Nanobody variants against proteasome assembly chaperone 3

The target is proteasome assembly chaperone 3 from Hymenoptera: MPKSTYNCGILVNGNHTDIVLKIYSNRLFLIVTQFEKLGSLVTVNRGSPINQFDSDIYTAQTIFGNDSEKIHAAARYIAESIKIDRPLLISIALKDYELLTVKKIVAAIKKVKEN

The starting nanobody, numbered sequentially rather than by an antibody scheme: EVQLLESGGGEVQPGGSLRLSCAASGFNFDDLILSWYRQAPGKQREWVSTIVFGGRPNYAESVKGRFTISRDNAKNTLYLQMSSLRAEDTAVYYCATIDLGVENSSLGKLDYWGQGTLVTVKP

The predicted pose of the binder on its target:
């Protein structure tokens, strides 16, 4: 059972966007979709096996779906911006992955937790 | 003890339909990311479809429009409705899951697999 579940539907650049955040003891599960489908599923962890002294490094790995740099960059940016304290499992499906779009997504995620 | 048990496989004519079921016992079903995979003889196991709580699915390109994944939370059961079946769909179909509620689960890998159910599409 998750400790907390948050949901909202918002408009981002005129596109309906569903956000679901489930907080588990050992991970975060986040859905961000502008479609009626599950997007690419990506894990994001803080730290690297090579450089454990740099806690600002975020590593993204695709489980399934589109394995594009834009999706990885968005996932890492979201993880860093919301300051994850545990591994993030994120399903993301956006109509575009421009930085301004992703920043609006981050703002919405932060607001969903406040409600 | 946790268990995933597939059923519903069998022989079918081309263009036919089958519904596969996967019963999940010993899990909190709401915490599962549920997937179907398949393996044809002599080939690598391939992803078919995934669904999460809330009914949001995704599909491999090879099955889009022909297969529908669904879940019945009251029965703790995952389904795969297959239609317009083709010879290349012949395979053992596996149910697999990531259990979000388990502290020691491996991130990025499916934690548990069923034993499979055989689907044969006759020539």
């Amino acid at each position: 059972m998750p400790k907390s579940t948050y949901n909202c539907g918002i408009l981002v650049n005129g596109n309906h966007t569903d956000i679901v955040l489930k907080i588990y003891s050992n991970r975060l599960f986040l859905i961000v979709t502008q479609f009626e489908k599950l997007g690419s599923l990506v894990t994001v962890n803080r730290g690297s096996p090579i450089n454990q002294f740099d806690s600002d490094i975020y590593t993204a790995q695709t489980i399934f779906g589109n394995d594009s740099e834009k999706i990885h960059a968005a996932a890492r940016y979201i993880a860093e911006s919301i300051k994850i304290d545990r591994p993030l499992l994120i399903s993301i499906a956006l109509k575009d992955y421009e930085l301004l779009t992703v920043k609006k997504i981050v703002a919405a995620i932060k607001k969903v937790k406040e409600n | 003890e946790v268990q995933l048990l597939e059923s519903g496989g069998g022989e079918v004519q081309p263009g036919g339909s089958l519904r596969l079921s996967c019963a999940a016992s010993g899990f909190n079903f709401d915490d599962l990311i549920l997937s179907w995979y398949r393996q044809a003889p002599g080939k690598q196991r391939e992803w078919v479809s995934t669904i999460v709580f809330g009914g949001r699915p995704n599909y491999a390109e090879s099955v889009k429009g022909r297969f529908t994944i669904s879940r019945d939370n009251a029965k703790n059961t995952l389904y795969l409705q297959m239609s317009s079946l083709r010879a290349e769909d012949t395979a053992v179909y596996y149910c697999a899951t990531i259990d979000l509620g388990v502290e020691n689960s491996s991130l990025g890998k499916l934690d548990y697999w069923g034993q499979g159910t055989l689907v044969t599409v006759k020539p």

All structures and outcomes here are computed predictions, and none has been checked by experiment.

The first trial makes the swap K109G in CDR3 of the starting nanobody, which is the parent until a variant outranks it. The swap is predicted to be harmless. Neither lysine nor glycine holds a steady contact here, which may explain the tolerance. Elsewhere, binder D31 and R56 stop packing against target Y24 and L38, and binder E103 loses its backbone hydrogen bond to target N26, at no apparent cost. The parent is unchanged.

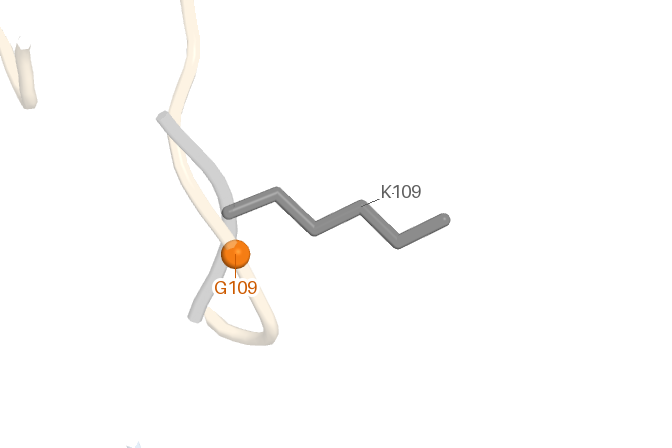
The K109G site, with no target residue near enough to draw; close-ups show the old side chain in gray, the new one in orange and target residues in blue. The close-ups each come from a single predicted structure, whose polar contacts are dashed; the text counts only contacts that most of the models share.

Next, D31N in CDR1 is expected to hurt. The parent's aspartate hydrogen-bonds to the backbone of target M1 and to target Y24, and also rests against that tyrosine. With asparagine, the binder cannot be placed confidently. The two side chains are similar in size, so the site may depend on the carboxylate's charge or its ability to accept hydrogen bonds.

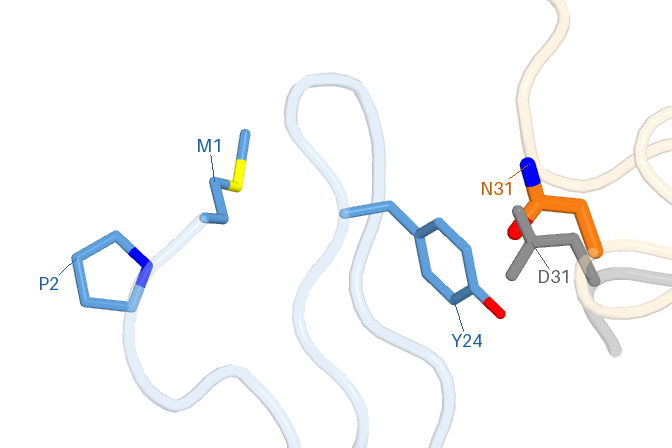
D31N with target M1, P2 and Y24.

L100Y, in CDR3, is predicted to be very harmful. Leucine lies against the aromatic rings of target Y24 and F29, both on strands, whereas the tyrosine variant has no reliable pose. A longer, more rigid side chain with a polar tip plausibly fits this hydrophobic patch less well.

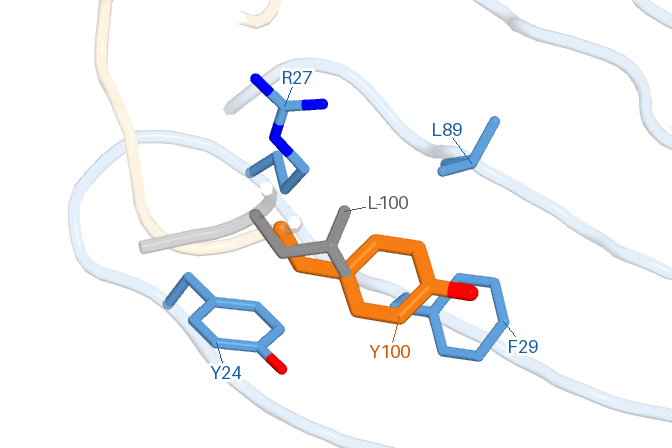
L100Y with target Y24, R27, F29 and L89.

For F53T+G108D, the predicted effect is strongly negative. Binder F53 in CDR2 leans on target K22, while G108 in CDR3 only grazes target T43 and I63. The variant's placement is uncertain. Losing a ring against the lysine could matter, as could putting a charge near an isoleucine, but the trial cannot separate the two.

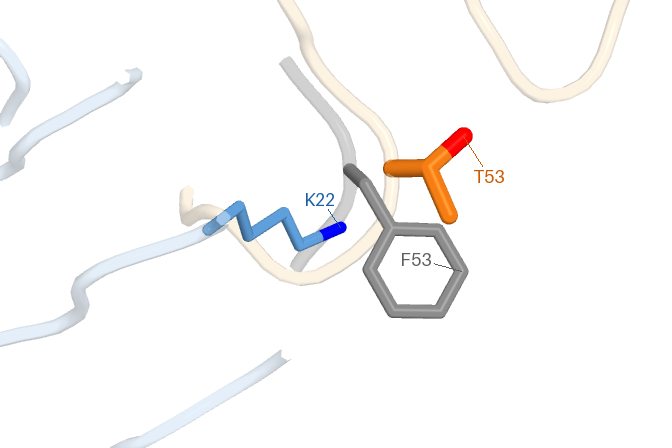
F53T with target K22.

The CDR3 swap D99Q is predicted to be harmful. The aspartate makes only marginal contact with target R27, and no dependable pose emerges with glutamine. A lost attraction to the arginine is possible, though so faint a contact explains little.

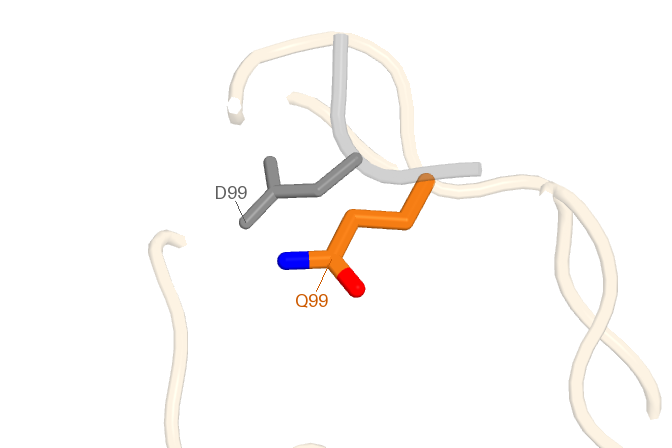
D99Q, with no target residue close enough to show.

S105W, further along CDR3, is expected to hurt. Serine hydrogen-bonds to target R27 in the parent, and the variant cannot be positioned with confidence. Tryptophan removes the hydroxyl and adds considerable bulk, either of which could disturb the fit beside the arginine.

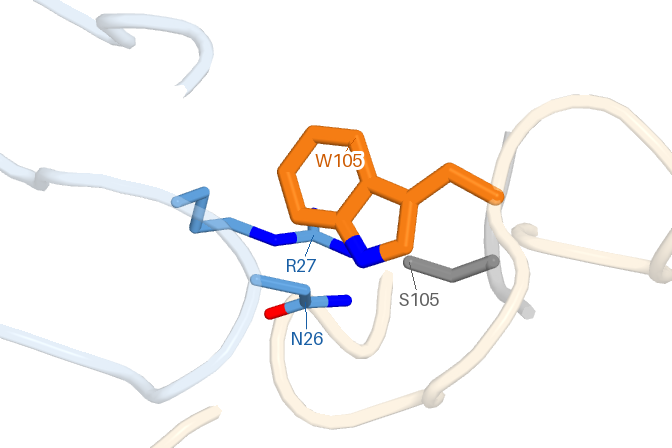
S105W laid onto the parent's pose, with target N26 and R27.

Back in CDR1, D30Q has a negative predicted effect. Binder D30 merely brushes target K22 and Y24, and the glutamine variant lacks a trustworthy pose. Its charge may complement the lysine from a distance, but the direct contacts do not account for the result.

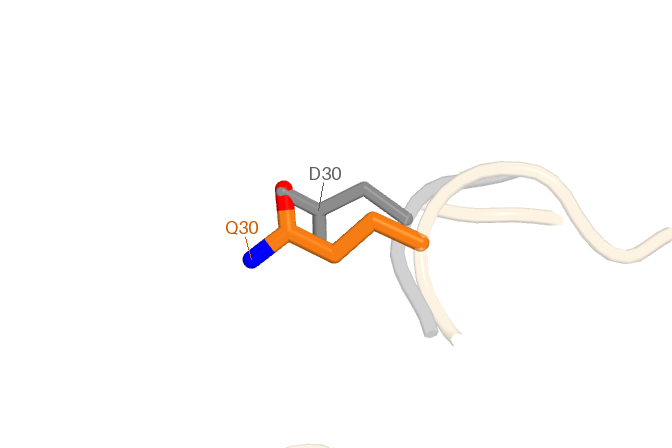
D30Q, with no target residue within drawing range.

The pair D30Y+L100I is expected to hurt badly. It alters both the aspartate near target K22 and the leucine against target Y24 and F29, and leaves the binding pose unresolved. Isoleucine is hydrophobic like leucine but branches closer to the backbone, so shape may matter here. Neither swap can be blamed individually.

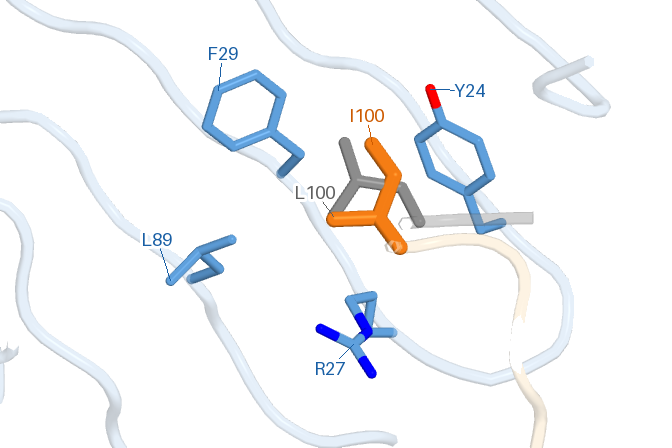
L100I with target Y24, R27, F29 and L89.

D31V+P57R, spanning CDR1 and CDR2, is predicted to be very harmful. No convincing pose remains. Valine cannot reproduce the aspartate's side-chain hydrogen bonds to target M1 and Y24, a loss that would fit the D31N result. Binder P57 bonds to target L38 backbone to backbone, and what arginine alone would do there is unknown.

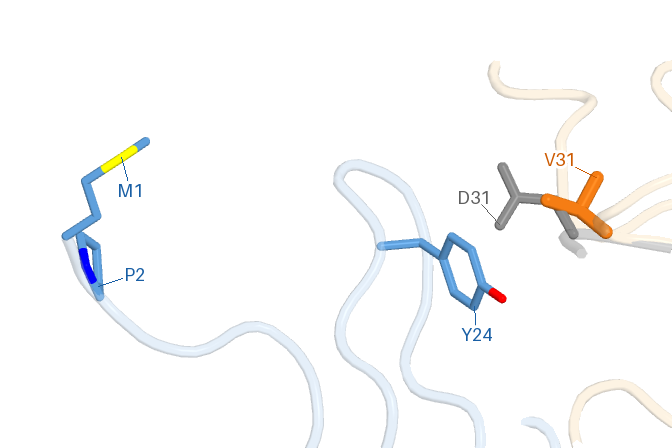
D31V with target M1, P2 and Y24.

P57S, in CDR2, is expected to help greatly. Serine keeps the main-chain hydrogen bond with target L38, and over in CDR3, binder I98 gains packing against target L89. Since the local bond is the same, one reading is that releasing proline's constraint on the backbone lets the nanobody settle better as a whole. This variant becomes the parent.

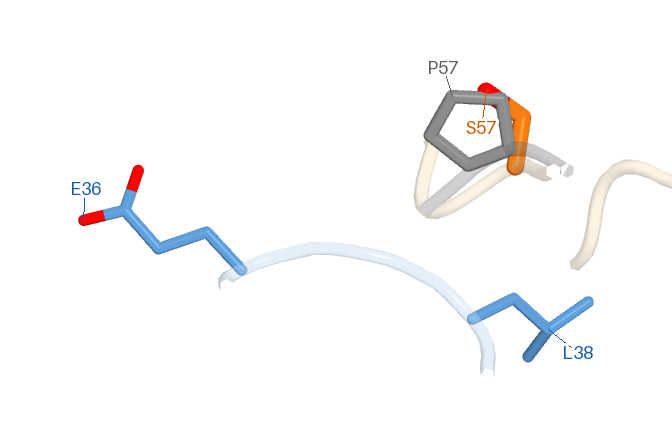
P57S with target E36 and L38.

On that parent, G108K in CDR3 has a negative predicted effect. Glycine sits just within reach of target T43, Q61 and I63, while lysine finds no lasting contact. The loop may need glycine's small size or flexibility here, and the longer side chain offers no visible return.

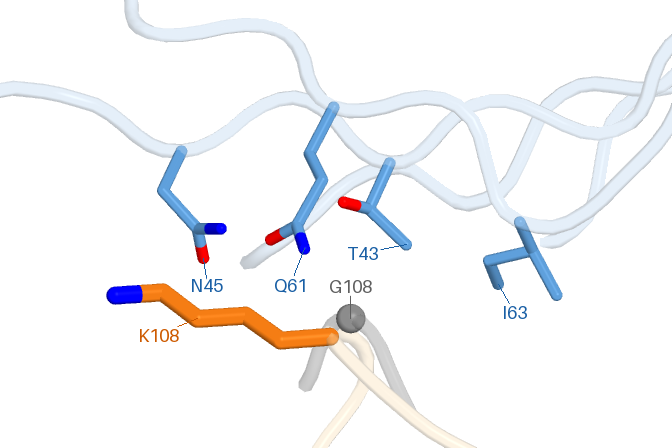
G108K with target T43, N45, Q61 and I63.

The CDR3 pair V102D+L110F is predicted to be helpful. Position 102 keeps its backbone hydrogen bond to target N26. At 110, leucine has no steady partner, but phenylalanine reaches target I63 and F64. An aromatic ring on those hydrophobic strand residues is an appealing explanation, although neither swap is tested alone. Both pass into the parent.

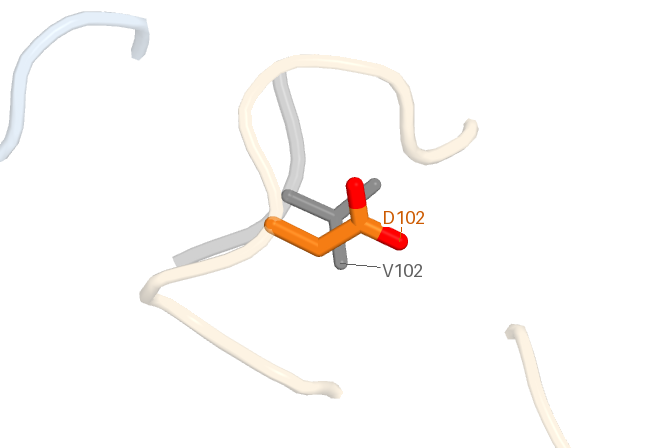
V102D, with no target residue near enough to appear.

I98F, also in CDR3, is expected to hurt. Phenylalanine retains isoleucine's contact with target L89 and extends to target R27. Meanwhile binder S105 gains a backbone hydrogen bond to that arginine, and binder L107 stops packing against it. The larger ring seems to rearrange the loop around target R27 unfavorably, despite the added contacts.

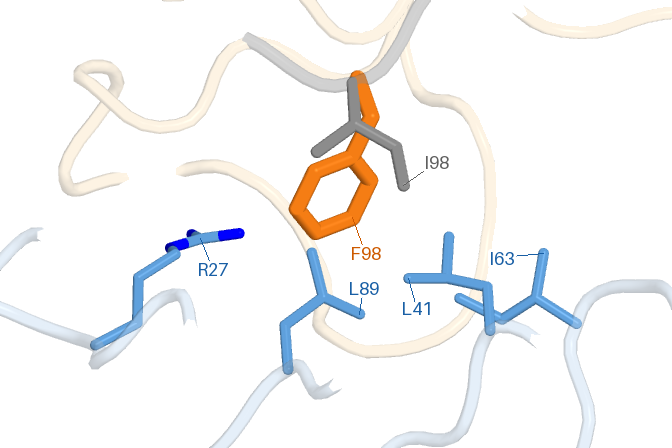
I98F with target R27, L41, I63 and L89.

K109G is now tried on the parent carrying P57S+V102D+L110F, and its predicted effect is positive. Lysine and glycine both only skim target I63, so the contacts give no explanation. The same swap is neutral in the starting nanobody, which suggests that its value depends on the surrounding sequence, perhaps because a flexible glycine helps seat the neighboring F110. K109G is carried forward.

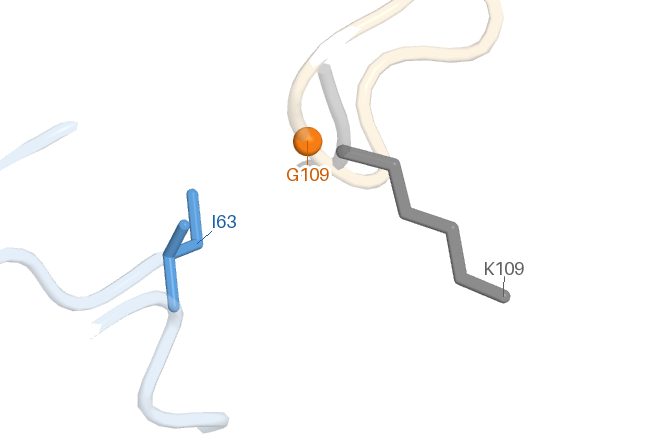
K109G with target I63.

E103T, in CDR3, is predicted to be harmless. Binder E103 has a hydrogen bond to target S25 and a backbone hydrogen bond to target N26, whereas threonine hardly meets either residue. These bonds to a target loop may be worth little, as often happens where water can take their place. With no gain, the parent keeps E103.

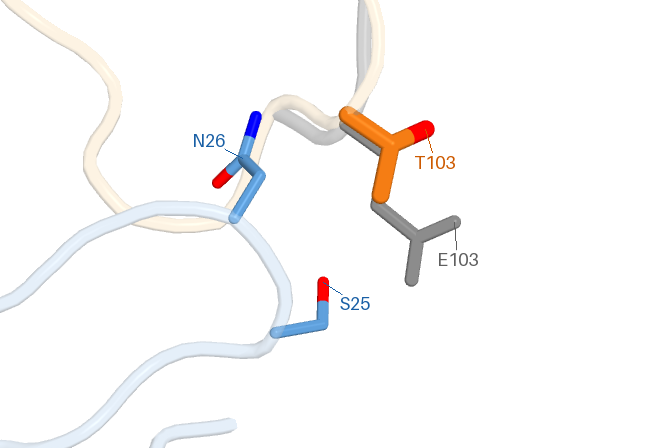
E103T with target S25 and N26.

In CDR2, V52M is predicted to be harmful. Valine rests on target L38. Methionine keeps that contact and reaches target F29 and I31 as well, while binder R56 picks up target T33. The broader packing does not explain the decline, though crowding or the cost of fixing a flexible side chain in place might.

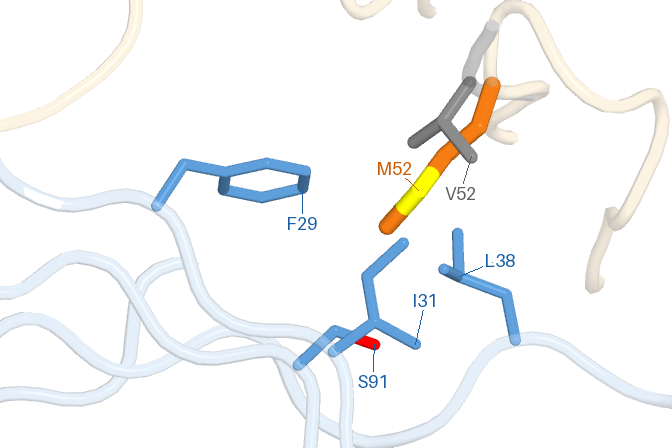
V52M with target F29, I31, L38 and S91.

S57G is expected to make no real difference. Glycine preserves the backbone hydrogen bond with target L38, so the serine hydroxyl appears dispensable. This supports the idea that the benefit of P57S comes from removing proline. The parent retains serine.

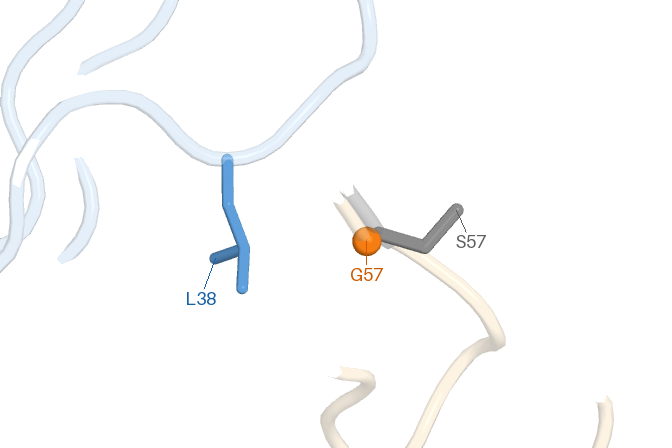
S57G with target L38.

For I33F+E103N, the predicted effect is strongly negative. In CDR1, isoleucine contacts target F29, and phenylalanine spreads onto target L38, L41 and F64 too. In CDR3, asparagine keeps the hydrogen bond to target S25 but loses the backbone bond to target N26. The tolerance of E103T makes overpacking at 33 the likelier cause, although the swaps are not isolated.

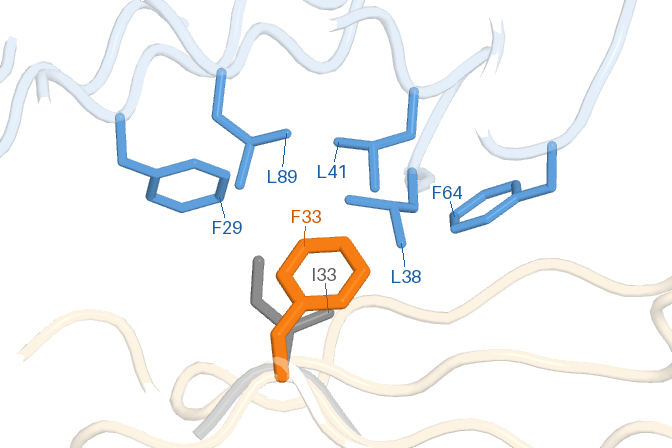
I33F with target F29, L38, L41, F64 and L89.

L100R is expected to hurt severely. In the parent, this CDR3 leucine nestles against target Y24, R27 and F29, and with arginine the complex has no reliable arrangement. A long, positively charged side chain is probably ill suited to a largely hydrophobic site beside another arginine. Together with L100Y, this points to a preference for a compact, nonpolar residue.

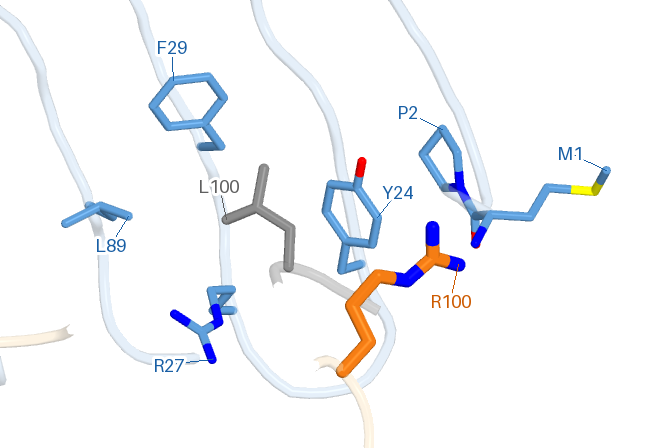
L100R laid onto the parent's pose, with target M1, P2, Y24, R27, F29 and L89.

The best design overall carries P57S+V102D+K109G+L110F. It ranks far above the starting nanobody, and its interface is predicted with confidence.

Its sequence is: EVQLLESGGGEVQPGGSLRLSCAASGFNFDDLILSWYRQAPGKQREWVSTIVFGGRSNYAESVKGRFTISRDNAKNTLYLQMSSLRAEDTAVYYCATIDLGDENSSLGGFDYWGQGTLVTVKP

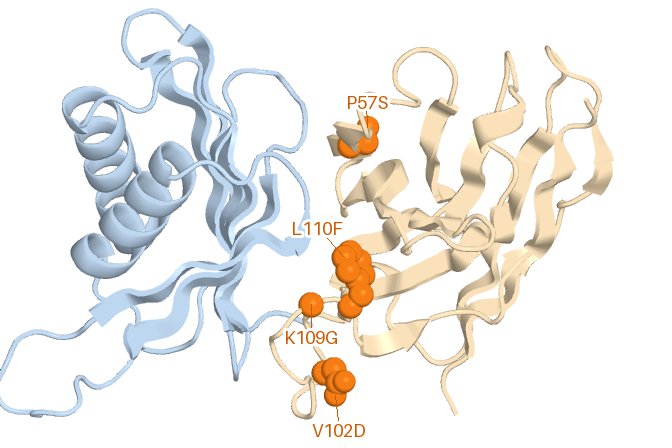
The whole final complex, with the target in pale blue, the binder in pale orange and the side chains that differ from the start as orange spheres.

Against this target, the predictions favor closely fitted hydrophobic side chains on the strands. Binder L100 sits against target Y24, R27 and F29, with binder I33 on target F29 and I98 on target L89. These positions, along with V52 on the target's loop residue L38, appear best served by modest aliphatic groups. Aromatic rings find room around target F64, which meets framework W47 and also F110, one half of a favorable pair of swaps.

Among polar contacts, the predictions favor aspartate at binder 31 for target M1 and Y24, and serine at 105 for target R27. They also prefer aspartate to glutamine at binder 30 and 99. CDR2 holds target L38 through packing by T50, V52, R56 and N58 and hydrogen bonds from 57 and 58, while binder R56 forms a salt bridge with target D18, though 50, 56 and 58 are never varied. Serine or glycine suits binder 57, and glycine suits 108 and, once the other retained swaps are present, 109. Binder 103 tolerates threonine.

The predictions argue against proline at binder 57, against tyrosine or arginine at 100, and against extra bulk at 52, 98, 105, 108 and possibly 33. On this surface, a side chain that touches more of the target often gives a poorer predicted design.